An acidic protein surface poses a chemical problem: its carboxylates are costly to strip of water, yet a binder must get close enough to cover the nonpolar groups between them. This site, on a YbjN domain-containing protein from Bryobacterales, has that mixed character. Nothing here was tested at the bench, and all structures and effects on binding are model predictions.

Target sequence: MTPIETPTIAQIEELLAQNGYEVAELDGNVLRVKDVETSITFQAVLQGNVLYMTVNLTTVPAEAITADLMRLMLAHDNGISTSAFQLYDAGSGRTAVTLNNFCTLQNMGAEDQDDILSLAGYLMADLMEARDLLEAKLKG

Starting minibinder: MSSMSAREQAEKWLEEMNKLLEENEGKASKEVRAILRLLIRLFESILKNIDNGGGVIHKLRRLYEAFMKVIRRAR

Folding the sequences together gives this model.
């Protein structure tokens, strides 16, 4: 029986580069990924066998992240079907708002490759709705 | 109940997505059109694995649903 090998960041980089993305390694386990057609950039982070994808939506003063906005980000019917909002302390009284999703990988076979590509697609689709939600609440 | 094979179902979704993109090309923003093309490209790539089994049709259904959400927001 062949032992299960953990996927590598290089394998993920190669897959994405073959599928229409410009990819740059930022760290040993972090990729900056740009879809050439949309110019949308996200990060792909490999931790063990879990691949995370994250896109930064905006960075705002912490007080702009109101209880009403947080409730909307958590609402089951907010139109964000596969991704999740996360808030990060950006320092100097500011908060970064990101959109995140992940998948688990086994051996980089066809199923894993499909999962990685699907994850990127879901993130891009959810990005449109997430931007609309934030603009309505932060501007209004 | 009449059923289609997974391949037939996936190919019908792909045909619909291409038709919708063409019909909305002049109405949708440049960014929206690019995202829609991205979703179709990913769908086509994954479709190559449809005969491998293992839930490929479910991944394709989710991509189709993602496309439909984006196309509806294009208006």
């Amino acid at each position: 029986m062949t032992p299960i090998e953990t996927p590598t960041i290089a394998q993920i980089e190669e897959l994405l580069a073959q599928n229409g993305y410009e990819v740059a390694e930022l760290d040993g386990n972090v990729l900056r990924v740009k879809d050439v057609e949309t110019s949308i950039t996200f990060q792909a982070v490999l931790q063990g066998n879990v691949l995370y994808m994250t896109v930064n939506l905006t960075t705002v003063p912490a007080e702009a992240i109101t209880a009403d906005l947080m409730r909307l980000m958590l609402a089951h019917d907010n139109g964000i079907s596969t991704s999740a909002f996360q808030l990060y302390d950006a320092g100097s009284g500011r908060t970064a708002v990101t959109l995140n999703n992940f998948c688990t990988l086994q051996n980089m076979g066809a199923e894993d490759q499909d999962d990685i590509l699907s994850l990127a697609g879901y993130l891009m689709a959810d990005l449109m709705e997430a931007r609309d939600l934030l603009e309505a609440k932060l501007k209004g | 109940m009449s059923s289609m094979s997974a391949r037939e179902q996936a190919e019908k979704w792909l045909e619909e997505m291409n038709k919708l993109l063409e019909e909305n090309e002049g109405k949708a923003s440049k960014e929206v059109r690019a995202i829609l093309r991205l979703l179709i490209r990913l769908f086509e790539s994954i479709l190559k694995n449809i005969d491998n089994g293992g839930g490929v049709i479910h991944k394709l259904r989710r991509l189709y649903e993602a496309f439909m959400k984006v196309i509806r927001r294009a208006r």

The 75-residue binder approached with its second and third helices. Its Ile35, Leu39 and Leu42 lay against the target's Met124, Gly121 and Leu117, while Arg37, Lys59 and Arg73 paired with surrounding acids. Each trial altered the working design, the best found up to that point.

## Trial 1: position 45

Mutating serine 45 to arginine, in the binder's second helix, outperformed the starting design in silico. Serine had only grazed the target's Asn19 and Leu117. Arginine hydrogen-bonded to Asn19 and Gln113, formed a salt bridge with Asp114 and lay against Leu117, so its reach and charge probably both helped. It was kept.

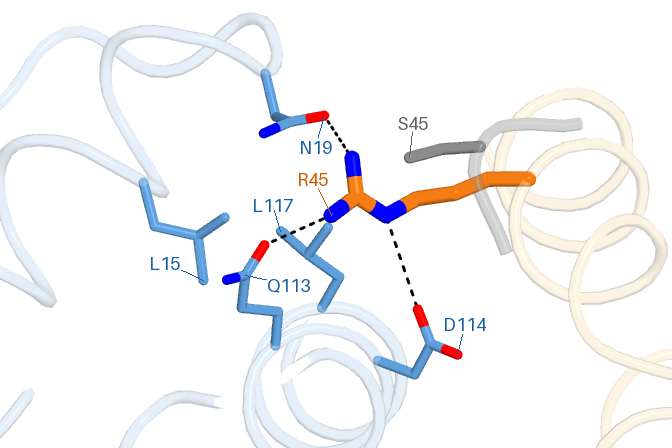
Serine 45 (gray) to arginine (orange), with the target's Asn19, Gln113, Asp114 and Leu117 in blue. Each close-up shows one of several predicted models, with close polar atoms joined by dashes; the text follows the consensus of the predictions, so the two can differ.

## Trial 2: position 42

Changing leucine 42 to tryptophan, also in the second helix, came out behind in the prediction. The indole retained leucine's contact with the target's Leu117, hydrogen-bonded to its backbone and reached Asn19 and Tyr21. However, binder Arg37 and Arg41 lost their salt bridges to target Glu37, suggesting that the ring disturbed the fit. Leucine stayed.

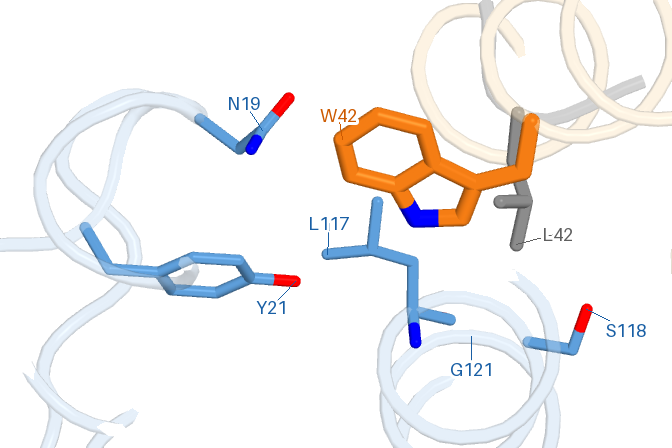
Leucine 42 to tryptophan, beside the target's Asn19, Tyr21 and Leu117.

## Trial 3: position 42

With leucine 42 to phenylalanine, the binder underperformed by a wide margin in silico. The ring added contact with the target's Tyr21, but the salt bridges from binder Arg45 to Asp114 and Lys59 to Glu111 disappeared. Both aromatics seemed to cost ion pairs elsewhere, although size cannot explain why the smaller fared worse. The mutation was dropped.

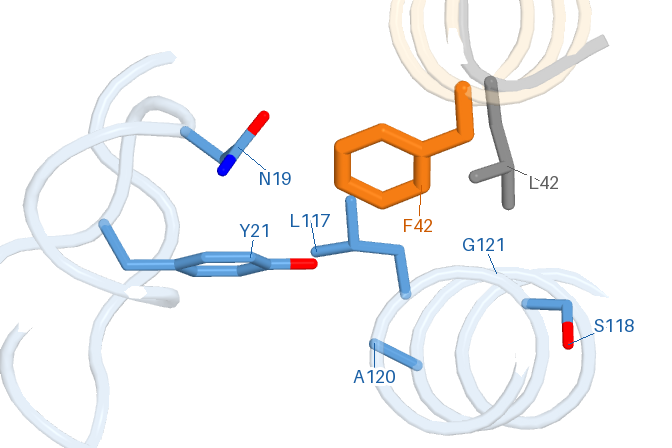
Leucine 42 to phenylalanine, near the target's Tyr21 and Leu117.

## Trial 4: position 31

Shortening glutamate 31 to aspartate, early in the second helix, left the binder behind in the prediction. Glutamate had paired with the target's Arg131, whereas aspartate merely brushed Thr38 and Met128. The same charge apparently needed the extra methylene to reach its partner, and glutamate remained.

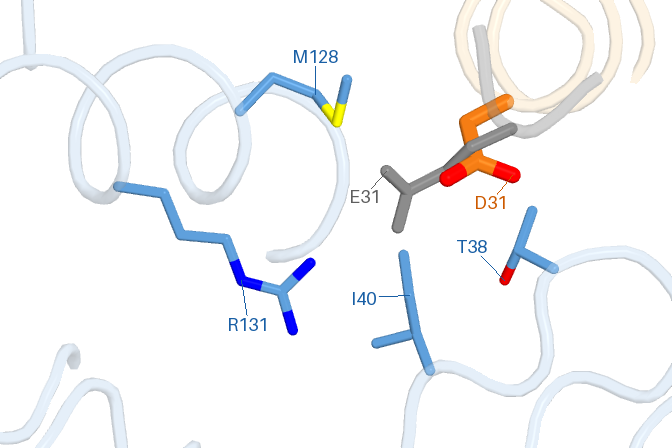
Glutamate 31 to aspartate, with the target's Thr38, Met128 and Arg131.

## Trial 5: position 59

In the third helix, mutating lysine 59 to asparagine underperformed in silico. Lysine had formed salt bridges with the target's Glu111 and Asp115, while asparagine hydrogen-bonded to Ser118 and Tyr122. A neutral amide was probably a poor substitute beside these acids, so lysine was retained.

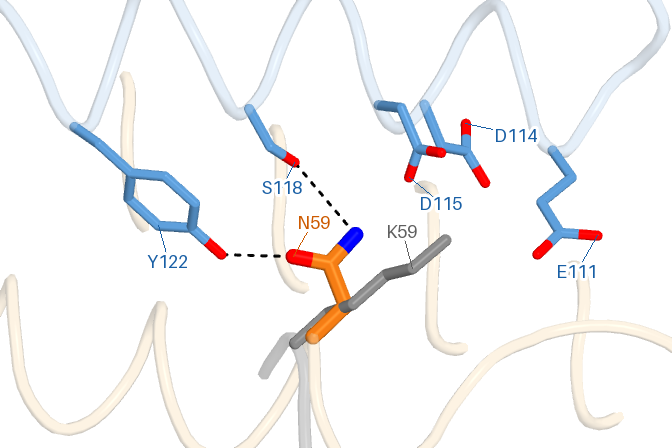
Lysine 59 to asparagine, among the target's Glu111, Asp115, Ser118 and Tyr122.

## Trial 6: positions 32 and 63

Together, valine 32 to glutamate and leucine 63 to glycine came out ahead in the prediction. Glutamate rested on the target's Met128, which valine had scarcely reached. Glycine replaced leucine's packing against Tyr122 with a backbone hydrogen bond, and binder Ile35 and Leu39 gained contacts with Ala125 and Tyr122, respectively. The helices may have settled more snugly, but neither mutation can be credited separately. Both were carried forward.

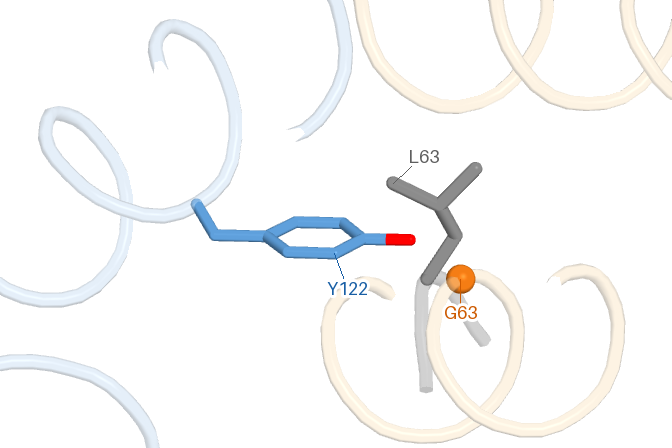
Leucine 63 to glycine, next to the target's Tyr122.

## Trial 7: positions 38 and 63

Combining leucine 38 to isoleucine with glycine 63 to proline underperformed in silico. Isoleucine, like leucine, only skimmed the target's Tyr21, Asp35, Gly121 and Met124. Proline lost the backbone hydrogen bond to Tyr122 and tends to distort helices, making it the likelier, though unproven, cause. Neither was kept.

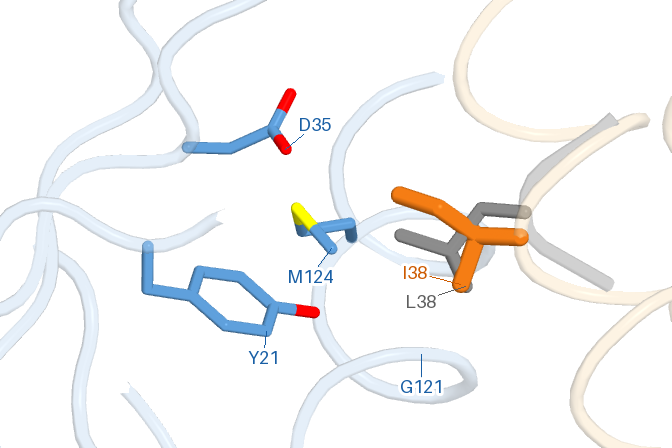
Leucine 38 to isoleucine, facing the target's Tyr21, Asp35, Gly121 and Met124.

## Trial 8: position 49

Mutating asparagine 49 to arginine, late in the second helix, put the binder ahead in the prediction. A hydrogen bond to the target's Asp114 became a salt bridge, and the longer chain lay against Ala110 and Glu111. Positive charge plausibly suited this acidic patch, and Arg49 joined the working design.

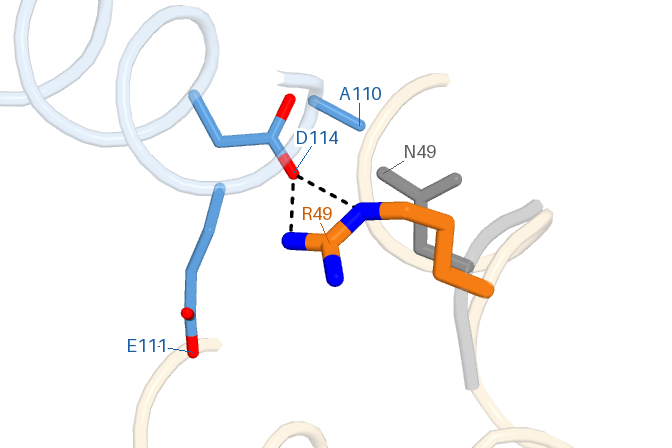
Asparagine 49 to arginine, with the target's Ala110, Glu111 and Asp114.

## Trial 9: position 38

Changing leucine 38 to lysine made no clear difference in silico. Where leucine had made glancing contacts, lysine packed against the target's Tyr21 and Met124 and paired with Asp35. The cost of desolvating the charges may have offset the gain. Leucine stayed.

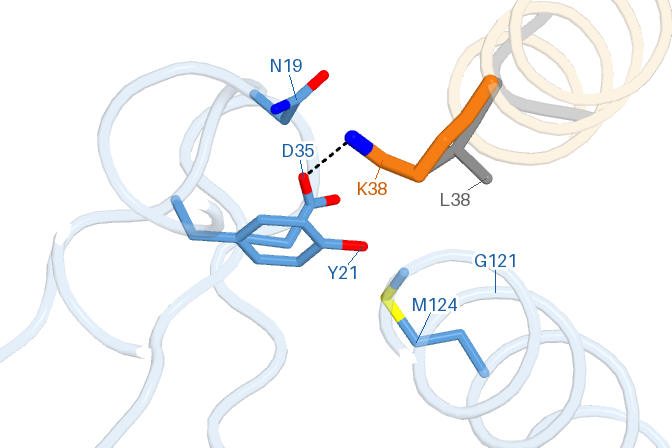
Leucine 38 to lysine, near the target's Tyr21, Asp35 and Met124.

## Trial 10: positions 38 and 46

Leucine 38 to lysine, joined by isoleucine 46 to histidine, came out behind in the prediction. Lysine paired with the target's Asp35 and Glu37, while histidine kept isoleucine's contact with Asp114 and hydrogen-bonded to Ser118. Meanwhile, binder Arg37 lost its bridge to Glu37, and Arg45 its bond to Gln113. Since lysine alone had been neutral, histidine or the combination was probably responsible. Both were discarded.

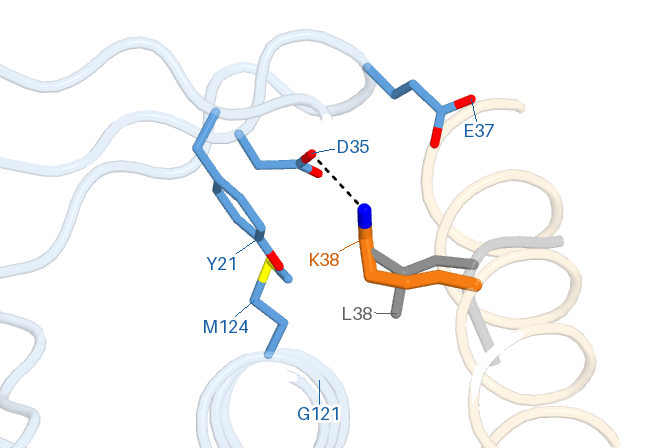
Leucine 38 to lysine, beside the target's Asp35, Glu37 and Met124.

## Trial 11: position 45

The mutation of arginine 45 to asparagine underperformed in silico. Arginine had engaged the target's Gln113, Asp114 and Leu117, but asparagine held no lasting contact. Like the original serine, it seemed too short and lacked the charge, so arginine remained.

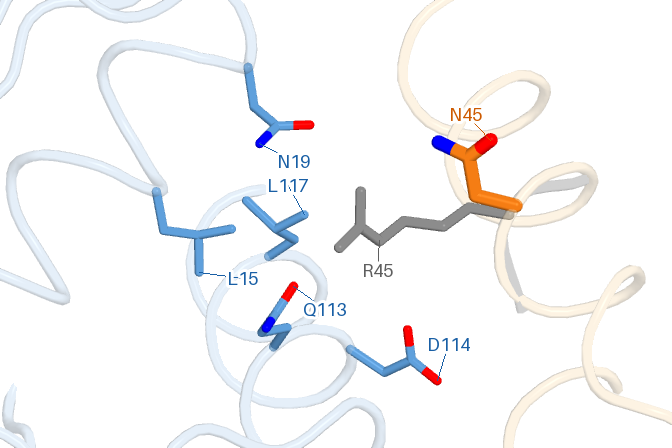
Arginine 45 to asparagine, with the target's Gln113, Asp114 and Leu117.

## Trial 12: positions 42, 49 and 69

A variant carrying leucine 42 to glutamine, arginine 49 to asparagine and lysine 69 to methionine came out far behind in the prediction. Glutamine preserved leucine's packing and added hydrogen bonds to the target's Ser118 and Asp114 backbone. Asparagine gave up the salt bridge to Asp114. Methionine touched Ala125 and Asp126 but lost lysine's bridge to Asp126 and hydrogen bonds to Gly79 and Ser81. Removing positive charges probably hurt, as trial 8 suggests for position 49, though the shares are unknown. None was kept.

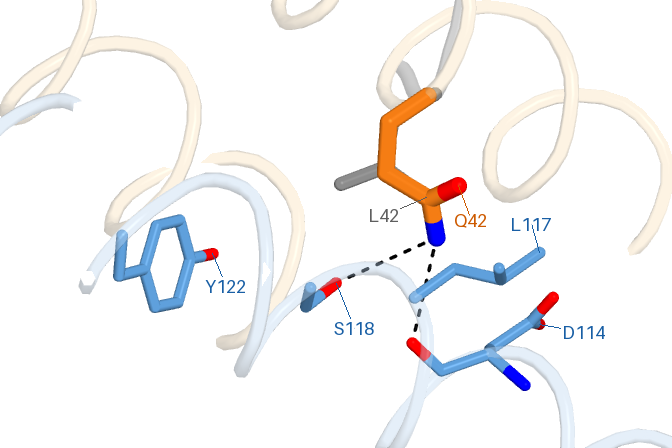
Leucine 42 to glutamine, near the target's Asp114, Leu117 and Ser118.

## Trial 13: positions 42, 46 and 66

Leucine 42 to asparagine, isoleucine 46 to histidine and alanine 66 to valine jointly outperformed the working design in silico. Asparagine stayed against the target's Leu117 and hydrogen-bonded to its backbone. Histidine again bonded to Ser118, which leucine had covered, and valine offered more nonpolar surface where alanine had touched Tyr122. Given trial 10, histidine's value may depend on its neighbours, and no single mutation earns the credit. All three were adopted.

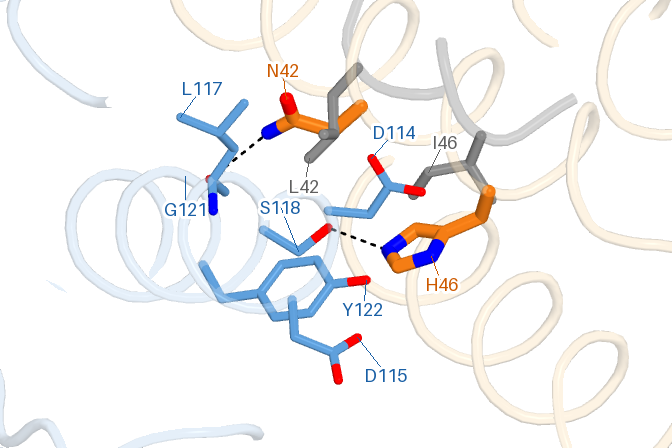
Leucine 42 to asparagine and isoleucine 46 to histidine, along the target's Asp114, Leu117 and Ser118.

## Trial 14: position 62

Changing arginine 62 to tyrosine, in the third helix, underperformed in silico. Tyrosine maintained contact with the target's Tyr122 and hydrogen-bonded to Thr82, but binder Arg45 and Lys69 lost their bridges to Asp114 and Asp126. Those losses may have outweighed the local gain. Arginine stayed.

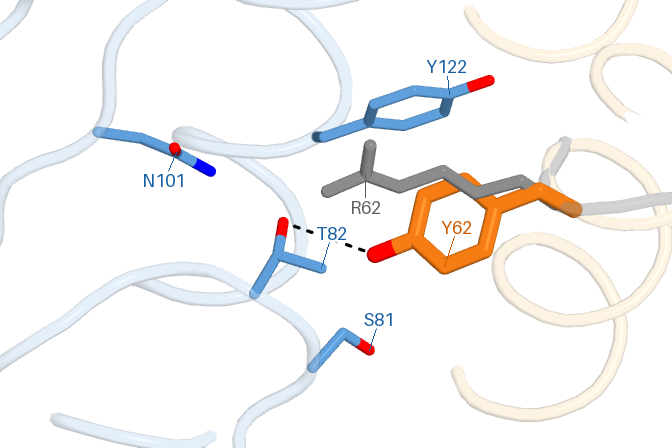
Arginine 62 to tyrosine, beside the target's Thr82 and Tyr122.

## Trial 15: positions 38 and 65

Pairing leucine 38 to lysine with glutamate 65 to aspartate came out about level in the prediction. Lysine again bridged to the target's Asp35 without evident benefit, and neither acid at binder position 65 made persistent contact. The working design was unchanged.

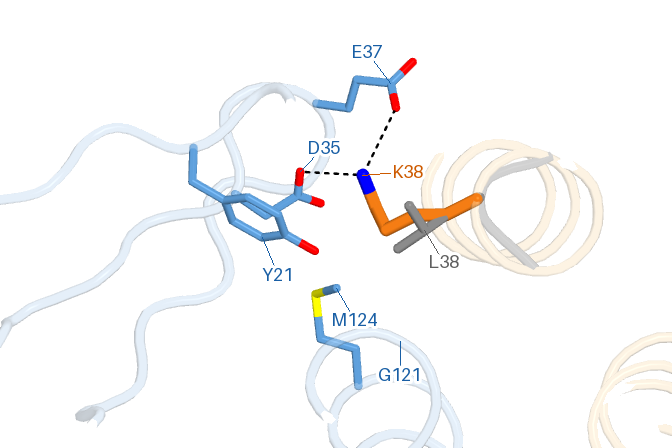
Leucine 38 to lysine, with the target's Asp35 and Met124.

## Trial 16: position 19

Mutating lysine 19 to arginine left performance in silico essentially unchanged. In the binder's first helix, neither side chain engaged the target, which likely explains the indifference. Lysine remained.

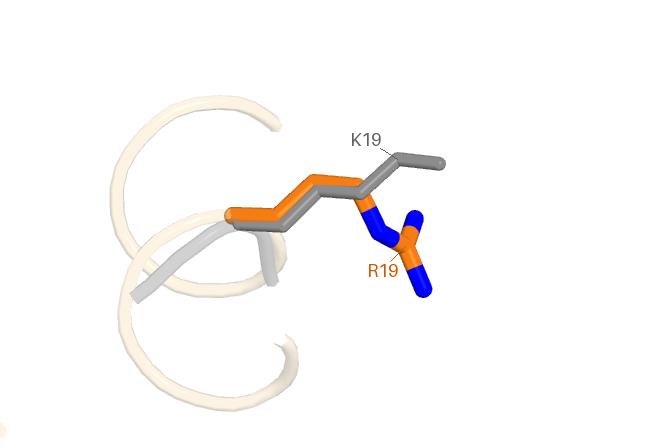
Lysine 19 to arginine, with no target residue close enough to be drawn.

## What the predictions favor

The best design emerged from trial 13, carrying Glu32, Asn42, Arg45, His46, Arg49, Gly63 and Val66. It far outperformed the start in silico, and its interface was predicted with confidence.

Final sequence: MSSMSAREQAEKWLEEMNKLLEENEGKASKEERAILRLLIRNFERHLKRIDNGGGVIHKLRRGYEVFMKVIRRAR

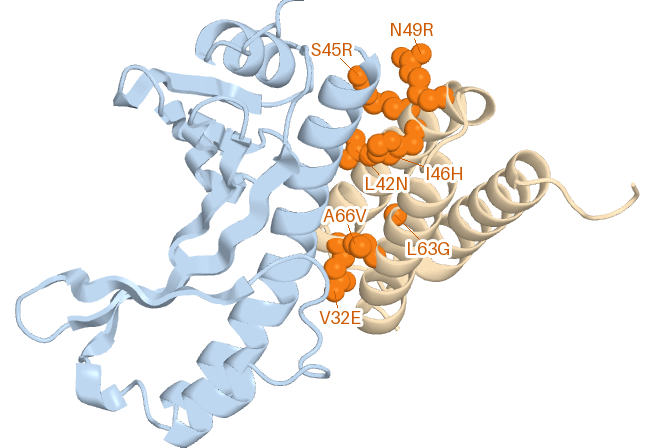
The final complex, with the target pale blue, the binder pale orange and side chains differing from the start as orange spheres.

The predictions favor long, charged side chains around the rim. The clearest cases were binder Arg45 and Arg49 at the target's Asp114, Lys59 at Asp115, and Glu31 at Arg131. Binder Arg37, Lys69 and Arg73 supplied further ion pairs, though none was tested alone.

In the modelled centre, binder Ile35, Leu39, Val66 and Val70 provided aliphatic cover for the target's Tyr122, Met124, Ala125 and Met128. Gly63 beside Tyr122, and polar Asn42 and His46 beside Leu117 and Ser118, were favored only within combinations.

The predictions argue against aromatic rings at binder positions 42 and 62, shortening or neutralizing the key charged side chains, and probably proline at 63. A new contact was no guarantee of progress, especially when established salt bridges were lost elsewhere.